# Reading mutations in a minibinder against a phage tail protein

The target is a phage tail protein, or possibly one domain of it.

Target sequence: METTVTTKLSKMIGSYRFPLYNPVNSNNKWVAPPEANGGLVVNDFSGGEPFYYFTCEGQRSVYGMLVPSVTVSGNSINWSWDPDVVNYHVRMEMFLSQSITNTVGGITLHYGIYS

The binder is a 94-residue miniprotein that meets the target mainly through its β-strands.

Starting binder sequence: MKKLTPIKDENKDSEFTMRFIDEDGVEVNVGMENMKTDDGEIVRVIFVSVKKGKKSLVLPVEFPKEIEELSEEKVLEVVKEQVKEAKEIFEKLN

Predicted starting complex, target first:
Amino acid sequence: METTVTTKLSKMIGSYRFPLYNPVNSNNKWVAPPEANGGLVVNDFSGGEPFYYFTCEGQRSVYGMLVPSVTVSGNSINWSWDPDVVNYHVRMEMFLSQSITNTVGGITLHYGIYS
Amino acid sequence: MKKLTPIKDENKDSEFTMRFIDEDGVEVNVGMENMKTDDGEIVRVIFVSVKKGKKSLVLPVEFPKEIEELSEEKVLEVVKEQVKEAKEIFEKLN
């Protein structure tokens, strides 16, 4: 018996590649800098039900990815980085890799619609 | 105990996607893509995005290149395992 997964997508609209950021320490937590939060206006969201997912490139990306929390509302897709999740991830990187530089971002948000 | 309830919004495009919200209000968004590794090989990766409230993580699962296709049932099984792991991480952050 074959193991099958078919790729189905109504329409991919676009993607957004996050810059790499260094975390900052605020109140004894490593957090994302404020400029890492943001959003996009995606007028095509009105044409169906929005969806999104994240990918990353390279070997680092397949062992666990820090991503922002995404909210889709109307024709907007917005993201913010939760301090607790960022701090968890950065402290894991400190323990495993002994470095925190460029530990936030560097991922790609993909977005589209189902109709 | 409630099962996960998929919101299956699949259409006829070329990429697999899966989206659902479970009984705890955890949003799950799944993409599958063939990816290129840093040494140039092609692998198949399932990107499982898990969001609970303001907390979000992605737990990618890489599959060996000898696997030609994965069934929807196998993908869902893998997704459920990653959702469980993400919830455990979120619990530690409270």
């Amino acid at each position: 018996m074959e193991t099958t997964v078919t790729t189905k997508l109504s329409k991919m609209i676009g993607s957004y590649r996050f810059p790499l950021y260094n975390p900052v320490n605020s109140n004894n937590k490593w957090v994302a800098p404020p400029e890492a939060n943001g959003g996009l206006v995606v007028n095509d969201f009105s044409g169906g039900e929005p969806f999104y997912y994240f990918t990353c490139e390279g070997q680092r990306s397949v062992y666990g990815m820090l991503v922002p929390s995404v909210t889709v509302s109307g024709n907007s897709i917005n993201w913010s980085w939760d301090p607790d999740v960022v701090n968890y991830h950065v402290r894991m990187e400190m323990f495993l890799s002994q470095s925190i530089t460029n530990t936030v971002g560097g991922i790609t948000l993909h977005y589209g619609i189902y109709s | 105990m409630k099962k996960l309830t998929p919101i299956k919004d699949e259409n006829k495009d070329s990429e697999f996607t899966m989206r659902f919200i479970d009984e705890d209000g955890v949003e799950v968004n799944v993409g599958m893509e063939n990816m290129k590794t840093d040494d140039g090989e092609i692998v198949r990766v399932i990107f499982v995005s898990v969001k609970k409230g303001k907390k979000s993580l992605v737990l990618p699962v890489e599959f060996p290149k000898e696997i030609e296709e994965l069934s929807e049932e196998k993908v869902l099984e893998v997704v459920k395992e990653q959702v469980k792991e993400a919830k455990e991480i979120f619990e530690k952050l409270n």

The site includes an aromatic-rich target strand running from E49 to T55, the stretch from M65 to V70, and a helix bearing D84, V85 and Y88. All structures and binding effects here are predicted by computer, and none is an experimental finding.

Each variant is made from the running best, initially the starting design, and compared with it. Mutations are always in the binder.

## F16G+F47M+L93Y

Binder F16, in strand 1, rests on target T7, and F47, in strand 3, on target T55 and M65. The helix residue L93 contacts target D84, V85 and Y88. What consequence does F16G+F47M+L93Y have for binding?

Prediction: Binding becomes much weaker. The model cannot place the binder confidently. Losing aromatic packing at 16 and 47 could be costly, as could crowding at 93, but these effects cannot be separated.

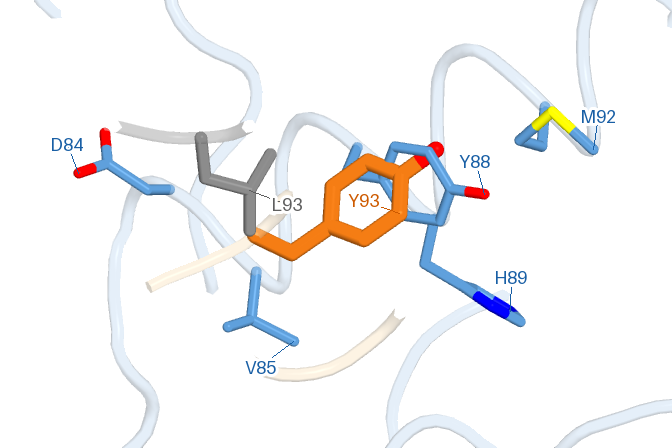
L93Y on the earlier design's pose near target D84, V85 and Y88, with the old side chain gray, the new one orange and target residues blue. These views use one predicted model apiece and draw its polar contacts as dashes; the text goes by what most predictions agree on, which may be fewer bonds.

## D9Y+E15F+N29M

Of the binder's loop residues, D9 has no steady target contact and E15 grazes target L9. N29, in strand 2, hydrogen-bonds to target Y52 and packs against it. Is binding gained or reduced with D9Y+E15F+N29M?

Prediction: Greatly reduced. No reliable complex emerges. Methionine cannot replace the amide's hydrogen bonding, though either new aromatic ring may also contribute.

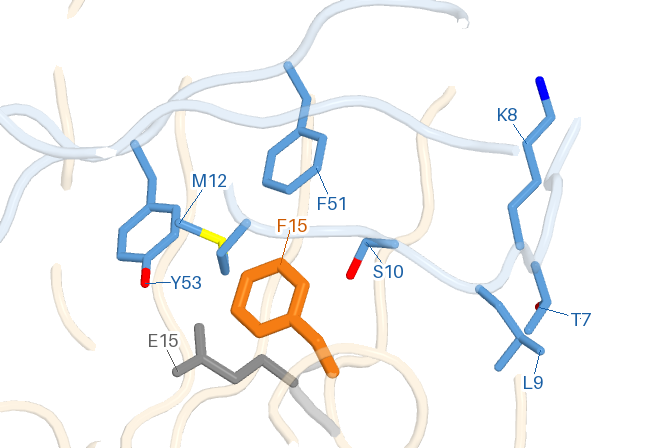
E15F near target T7, L9, M12 and F51.

## M35L

Binder M35, in strand 2, only brushes target C56. Does M35L disrupt association with the target?

Prediction: Yes, severely. The binder's position becomes uncertain. So slight a contact does not explain this, although branched leucine may fit the fold less well than flexible methionine.

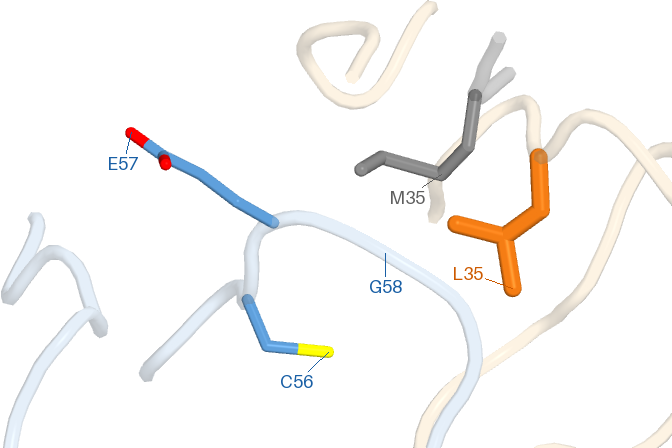
M35L beside target C56, E57 and G58.

## M1L

M1, at the binder's N-terminus, has no lasting contact with the target. Is binding worse or better with M1L?

Prediction: Much better, and this variant becomes the running best. L1 packs against target R60. Binder R19 gains a hydrogen bond to the backbone of target P50, and binder S56 leaves target S69 to pair backbones with V67. Binder L93 loses target D84. Leucine plausibly suits arginine's hydrocarbon stem, but the distant changes suggest that the whole binder also settles differently.

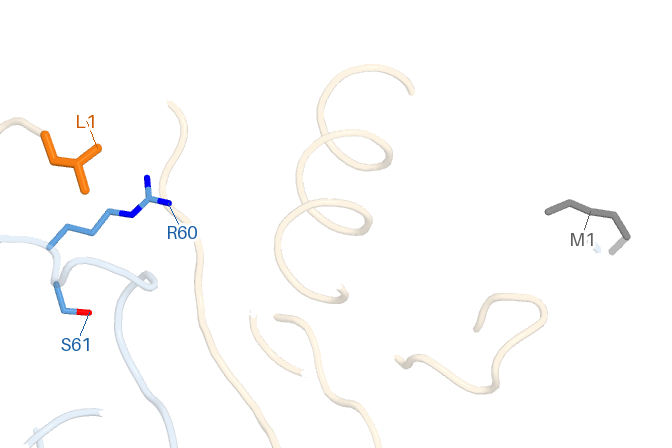
M1L near target R60 and S61, with the old binder overlaid on the new pose.

## F47Y

In the running best, binder F47 lies against target T55 and C56. True or false: F47Y makes the design a weaker binder.

Prediction: True, it becomes far weaker. Y47 packs on target F54, T55 and M65 and hydrogen-bonds to the C56 backbone. However, binder L4 loses its backbone bond with target G58, and binder R19 its bond to target P50. Accommodating the hydroxyl may pull other parts of the interface out of line.

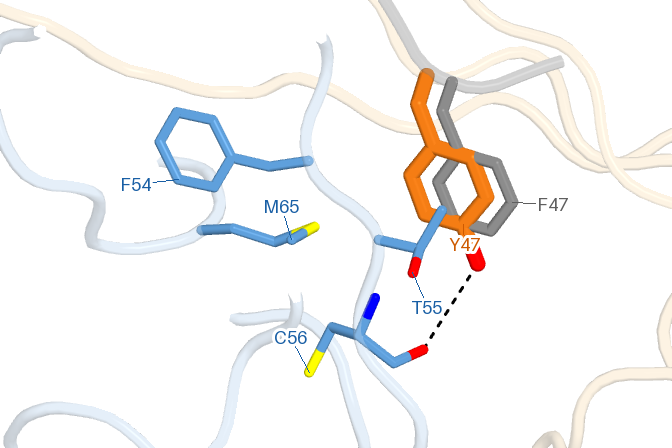
F47Y among target F54, T55, C56 and M65.

## S14P+R19K+I89E

Binder S14, in a loop, touches target M12. R19, in strand 1, forms a salt bridge with target E49 and bonds to the P50 backbone. I89, in the helix, skims target Y63. What consequence does S14P+R19K+I89E have for binding?

Prediction: Binding becomes stronger, and all three mutations join M1L in the running best. P14 packs on target S10, M12 and F51. K19 keeps arginine's interactions, pairs backbones with target T4 and contacts Y114, while E89 has no steady partner. Binder D13 and T17 gain hydrogen bonds to target M12 and S10, respectively, although the binder loses packing on target V85. Proline may stiffen the loop while lysine preserves the charge pair, but no mutation can be credited individually.

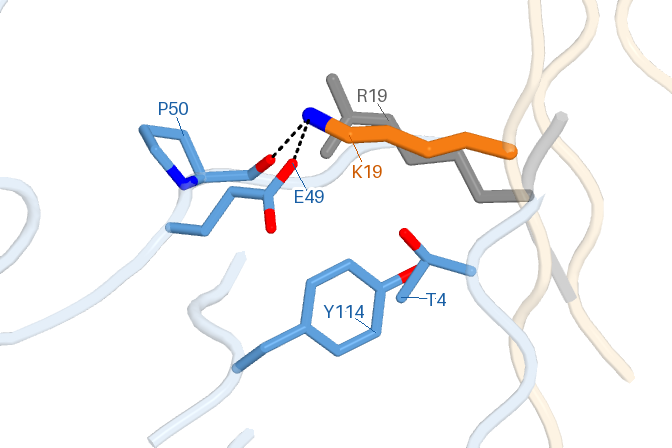
R19K with target T4, E49, P50 and Y114.

## N29H

Binder N29 still packs on target Y52 and hydrogen-bonds to it. Is binding gained or reduced with N29H?

Prediction: Reduced. H29 keeps both interactions, but binder P14 slips from target S10 and F51 toward Y53, and binder F16 leaves target V5. The larger ring may meet the tyrosine only by nudging the neighboring strand.

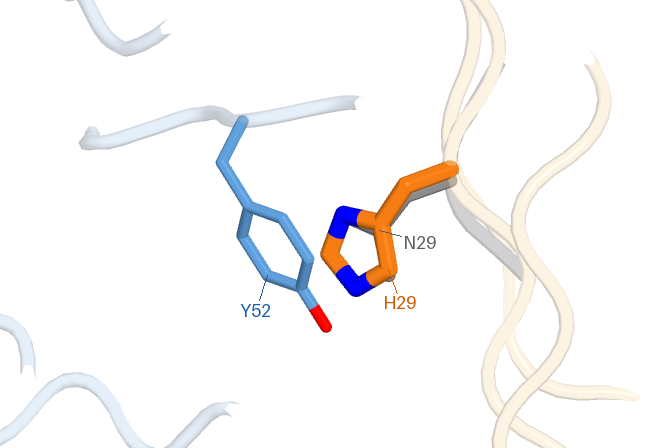
N29H against target Y52.

## E15Y

Binder E15, in the loop leading into strand 1, now lightly touches target T6 and T7. Does E15Y disrupt association?

Prediction: Yes, severely. No dependable binding arrangement is found. Glutamate's faint contacts do not account for this; its charge or its effect on loop shape may matter.

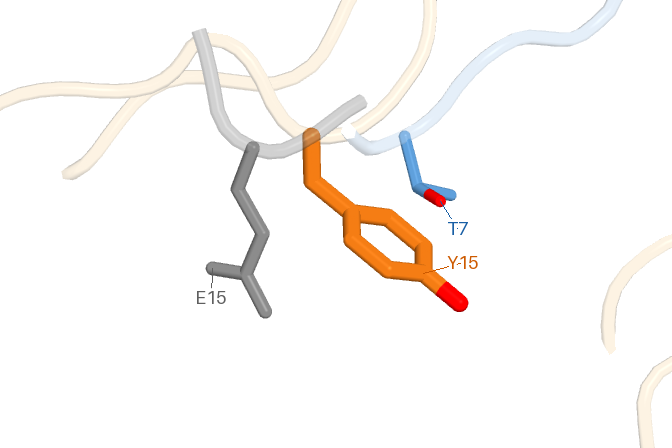
E15Y near target T7, overlaid on the earlier design's pose.

## K92L

Binder K92, near the end of the helix, makes no consistent target contact. Is binding worse or better with K92L?

Prediction: Neither; it is about the same, and the mutation is not kept. L92 packs on target Y63, a natural partner for leucine. Binder K2 gains a backbone bond with target Q59, but binder L4 loses its own with target G58. The gains and losses may simply cancel.

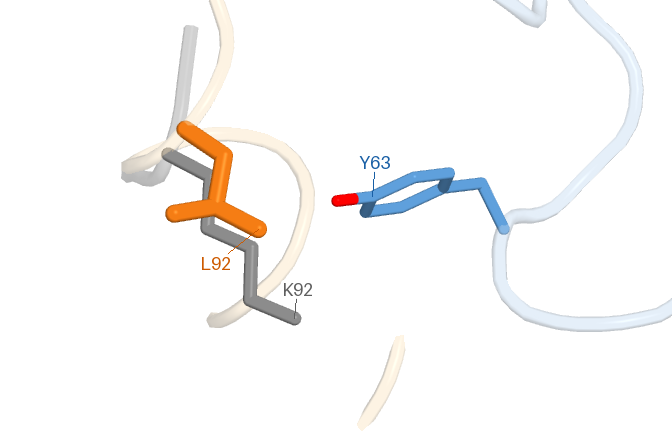
K92L beside target Y63.

## E15T+F16V+P60E

Binder E15 grazes target T6 and T7, and F16 now packs on target V5. P60, in strand 4, rests on target C56 and S61. True or false: E15T+F16V+P60E weakens binding.

Prediction: True, and by a wide margin. The model settles on no trustworthy complex. A smaller residue at 16 and a charge in place of proline could both spoil packing, and the change at 15 may add to the damage.

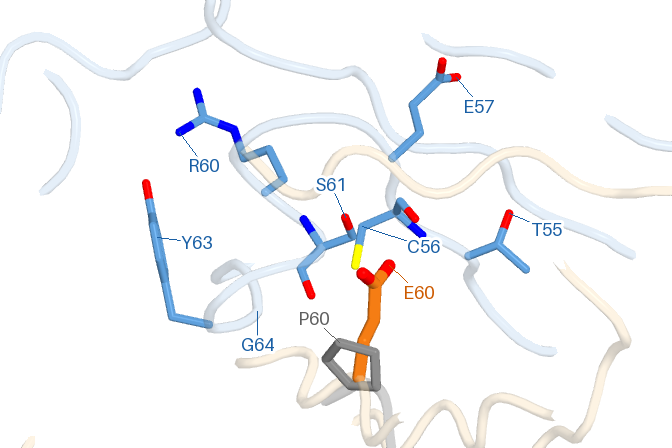
P60E near target C56, E57, R60 and S61, overlaid on the earlier design's pose.

## K3R+I21V+F47L

Binder K3, in the N-terminal loop, contacts target G58. I21, in strand 1, just reaches target M1 and E2, and F47 covers target T55 and C56. What consequence does K3R+I21V+F47L have for binding?

Prediction: Binding becomes much weaker. The docking is uncertain despite conservative substitutions. Methionine, tyrosine and leucine at 47 all appear in poorer variants, suggesting a close fit for phenylalanine, though only tyrosine is tested alone.

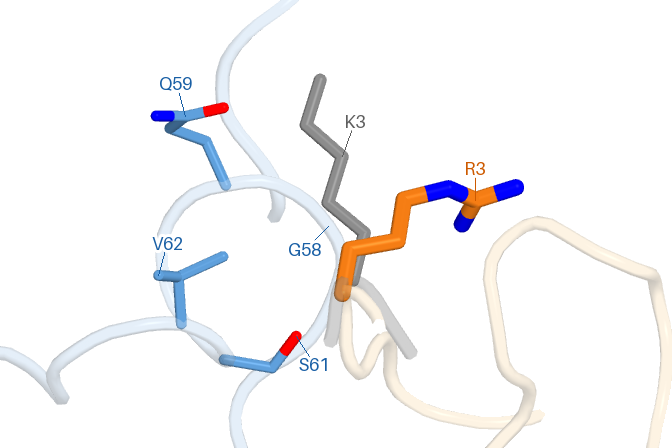
K3R near target G58, Q59 and S61, overlaid on the earlier design's pose.

## E15K+E33D+E72S

Binder E15 sits at the edge of target T6 and T7. E33, in strand 2, hydrogen-bonds to target Y53 and packs on Y53 and T55. E72, in the helix, touches target V5. Is binding gained or reduced with E15K+E33D+E72S?

Prediction: Greatly reduced. The binder has no well-defined placement. Aspartate may be too short to reach the tyrosine, but the charge reversal at 15 and the shortening at 72 are also candidates.

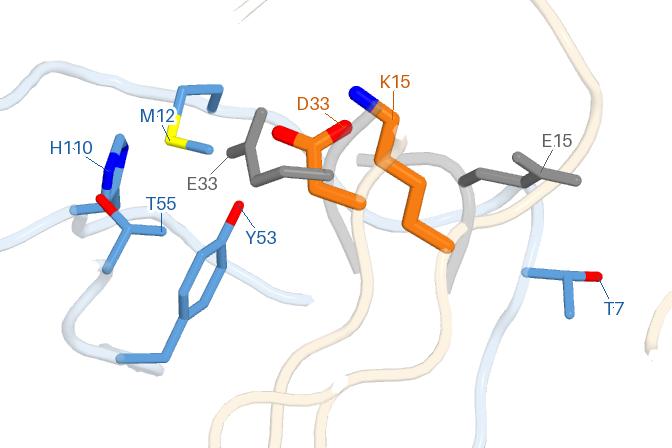
E33D and E15K near target T7, M12, Y53 and T55, overlaid on the earlier design's pose.

## D13N

The binder's loop residue D13 hydrogen-bonds to the backbone of target M12. Does D13N disrupt association?

Prediction: Yes, strongly. N13 barely reaches M12 and the binder shifts, with P14 losing target S10 and F51, and F16 losing target V5. A carboxylate accepts hydrogen bonds more strongly than an amide, so aspartate probably anchors this loop.

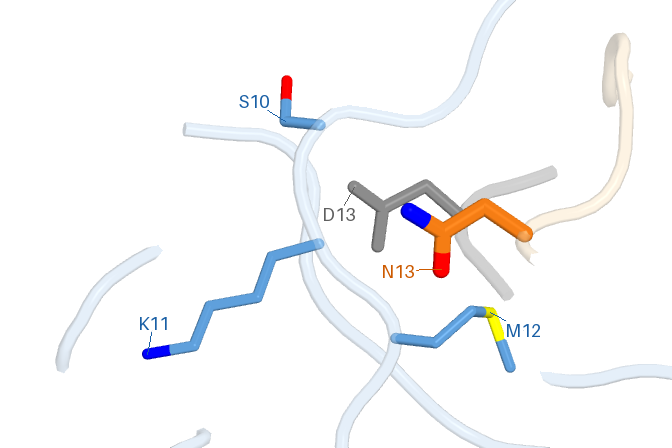
D13N near target S10, K11 and M12.

## F16M

Binder F16 packs against target V5 from the start of strand 1. Is binding worse or better with F16M?

Prediction: Worse. M16 finds no steady contact. Binder F20 takes up target V5, but binder P14 loses target S10 and F51, and binder T17 loses its bond to target S10. A broad, rigid ring may seat this strand better than flexible or smaller side chains.

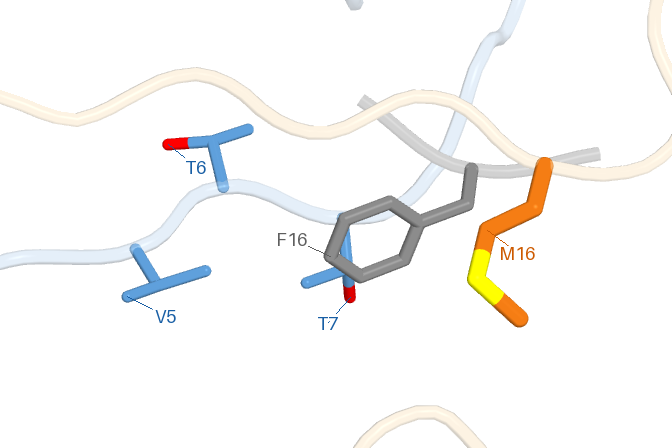
F16M near target V5, T6 and T7.

## E72Y

Binder E72 reaches from the helix to target V5. True or false: E72Y makes the design a weaker binder.

Prediction: True, it becomes weaker. Y72 contacts target V5 and T7, and the binder regains packing on target V85. Yet binder K3 leaves target G58, and binder P14 leaves target S10 and F51. The ring may gain its contact at the expense of the loops' fit.

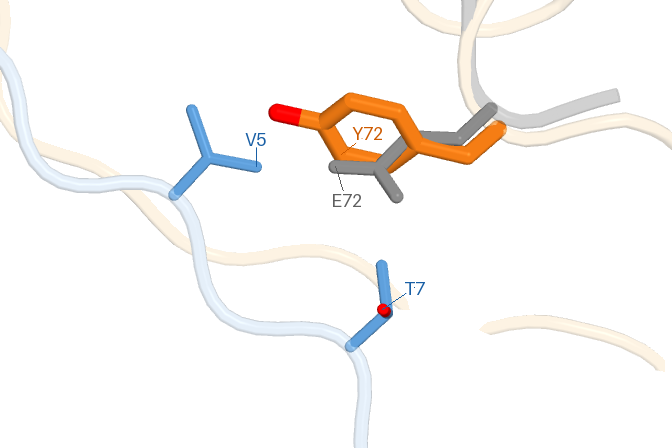
E72Y with target V5 and T7, the old binder overlaid on the new pose.

## G31E+V58L+E72A

Binder G31, in strand 2, grazes target Y53, and E72 touches target V5. V58, in strand 4, nestles among target F54, C56, M65 and V67 and pairs backbones with M65. What consequence does G31E+V58L+E72A have for binding?

Prediction: Binding becomes much weaker. No convincing complex forms in the model. Added bulk at 31 or 58 could crowd the interface, and alanine may not reach target V5; the cause is unresolved.

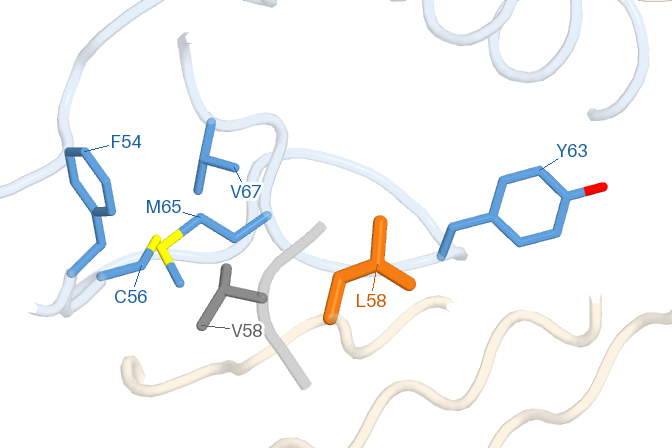
V58L among target F54, C56, M65 and V67.

## S56A

Binder S56, in strand 4, pairs backbones with target V67 and packs against it. Is binding gained or reduced with S56A?

Prediction: Greatly reduced. A56 has no stable contact and the binder moves, breaking contacts with target G58 and S10. Alanine could make the same backbone bond, so the contacts alone do not explain this. Serine's hydroxyl may help position the strand.

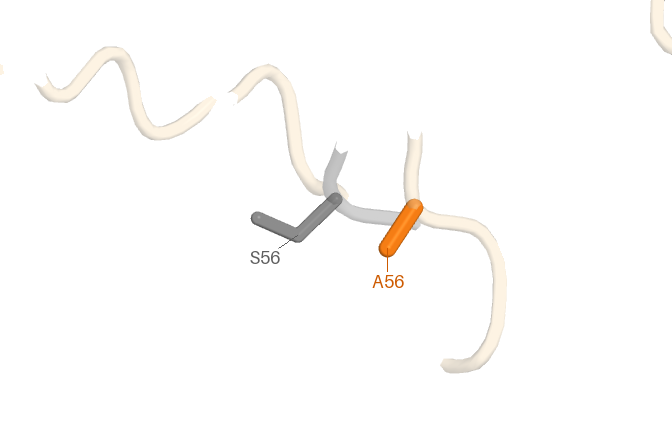
S56A with the old binder overlaid on the new pose and no target residues drawn.

## E72P+L76F+K80L

Along the binder's helix, E72 contacts target V5, L76 brushes target M1, and K80 packs on that same methionine. Does E72P+L76F+K80L disrupt association?

Prediction: Yes, severely. The model cannot locate the binder reliably. Proline lacks a backbone NH and may distort the helix, while phenylalanine may crowd the target's N-terminus, but neither is tested alone.

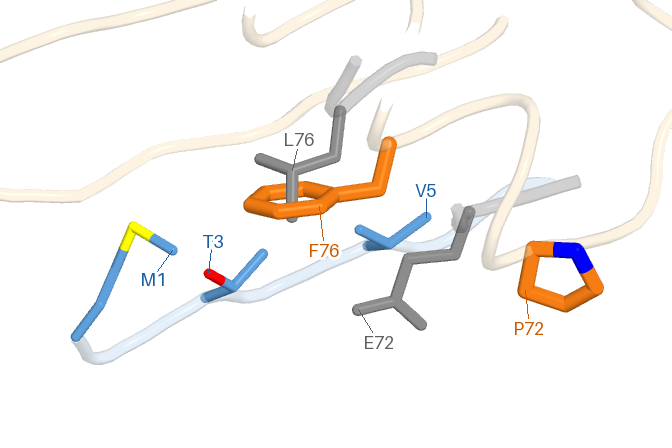
L76F and E72P near target M1, T3 and V5, overlaid on the earlier design's pose.

## K3E+F16H+V58S

Binder K3 touches target G58, and F16 target V5. V58 packs on target F54, C56, M65 and V67, with a backbone bond to M65. Is binding worse or better with K3E+F16H+V58S?

Prediction: Much worse. E3 still touches target G58, but H16 has no steady contact. S58 keeps the backbone bond and its packing on target M65 and V67, yet loses F54 and C56. Binder S49 also loses its bond to the target F54 backbone. Polar residues probably suit these hydrophobic patches poorly, though their shares of the loss are unknown.

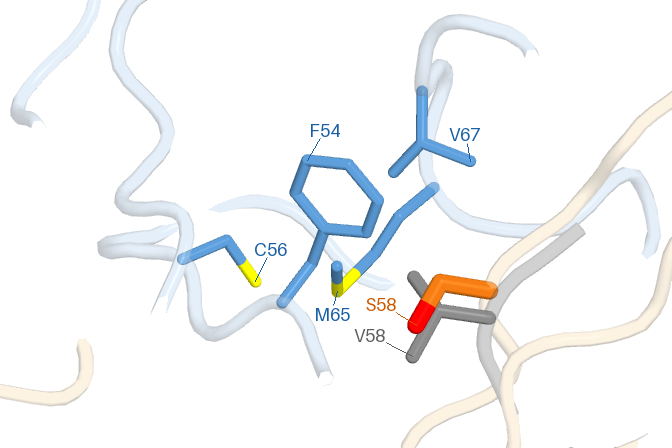
V58S among target F54, C56, M65 and V67.

## The final design

The overall best carries M1L+S14P+R19K+I89E. It is predicted to bind far better than the starting design, with a confidently modelled interface.

Final binder sequence: LKKLTPIKDENKDPEFTMKFIDEDGVEVNVGMENMKTDDGEIVRVIFVSVKKGKKSLVLPVEFPKEIEELSEEKVLEVVKEQVKEAKEEFEKLN

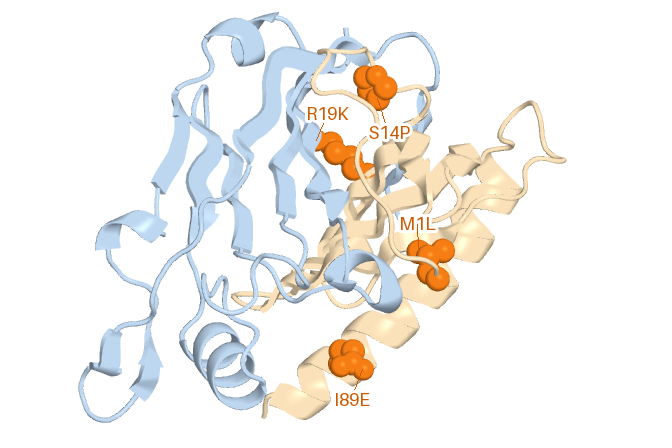
The whole final complex, with the target pale blue, the binder pale orange and side chains that differ from the start as orange spheres.

## What this target wants from a binder

The predictions favor backbone pairing at several points: binder T17 and K19 with target T6 and T4, binder S56 and V58 with target V67 and M65, and binder L4 with target G58.

For packing, they favor phenylalanine at binder 16 against target V5 and at binder 47 against target T55 and C56. Valine at binder 58 appears well sized for the patch around target F54, although its replacements come only in combinations. Leucine is favored at binder 1, even though its contact with target R60 does not feature in the final interface.

The favored polar residues are aspartate at binder 13 for the target M12 backbone, asparagine at 29 for target Y52, and serine at 56. With less direct evidence, the models also support proline at binder 14, a positive charge at 19 facing target E49, and glutamate at 33 for target Y53.

The predictions argue against aromatic replacements for binder E15 and E72, and against assuming that swaps such as M35L, F47Y or D13N are harmless. Above all, they favor keeping the binder's loops seated against target S10, F51 and G58 over adding a contact that displaces them.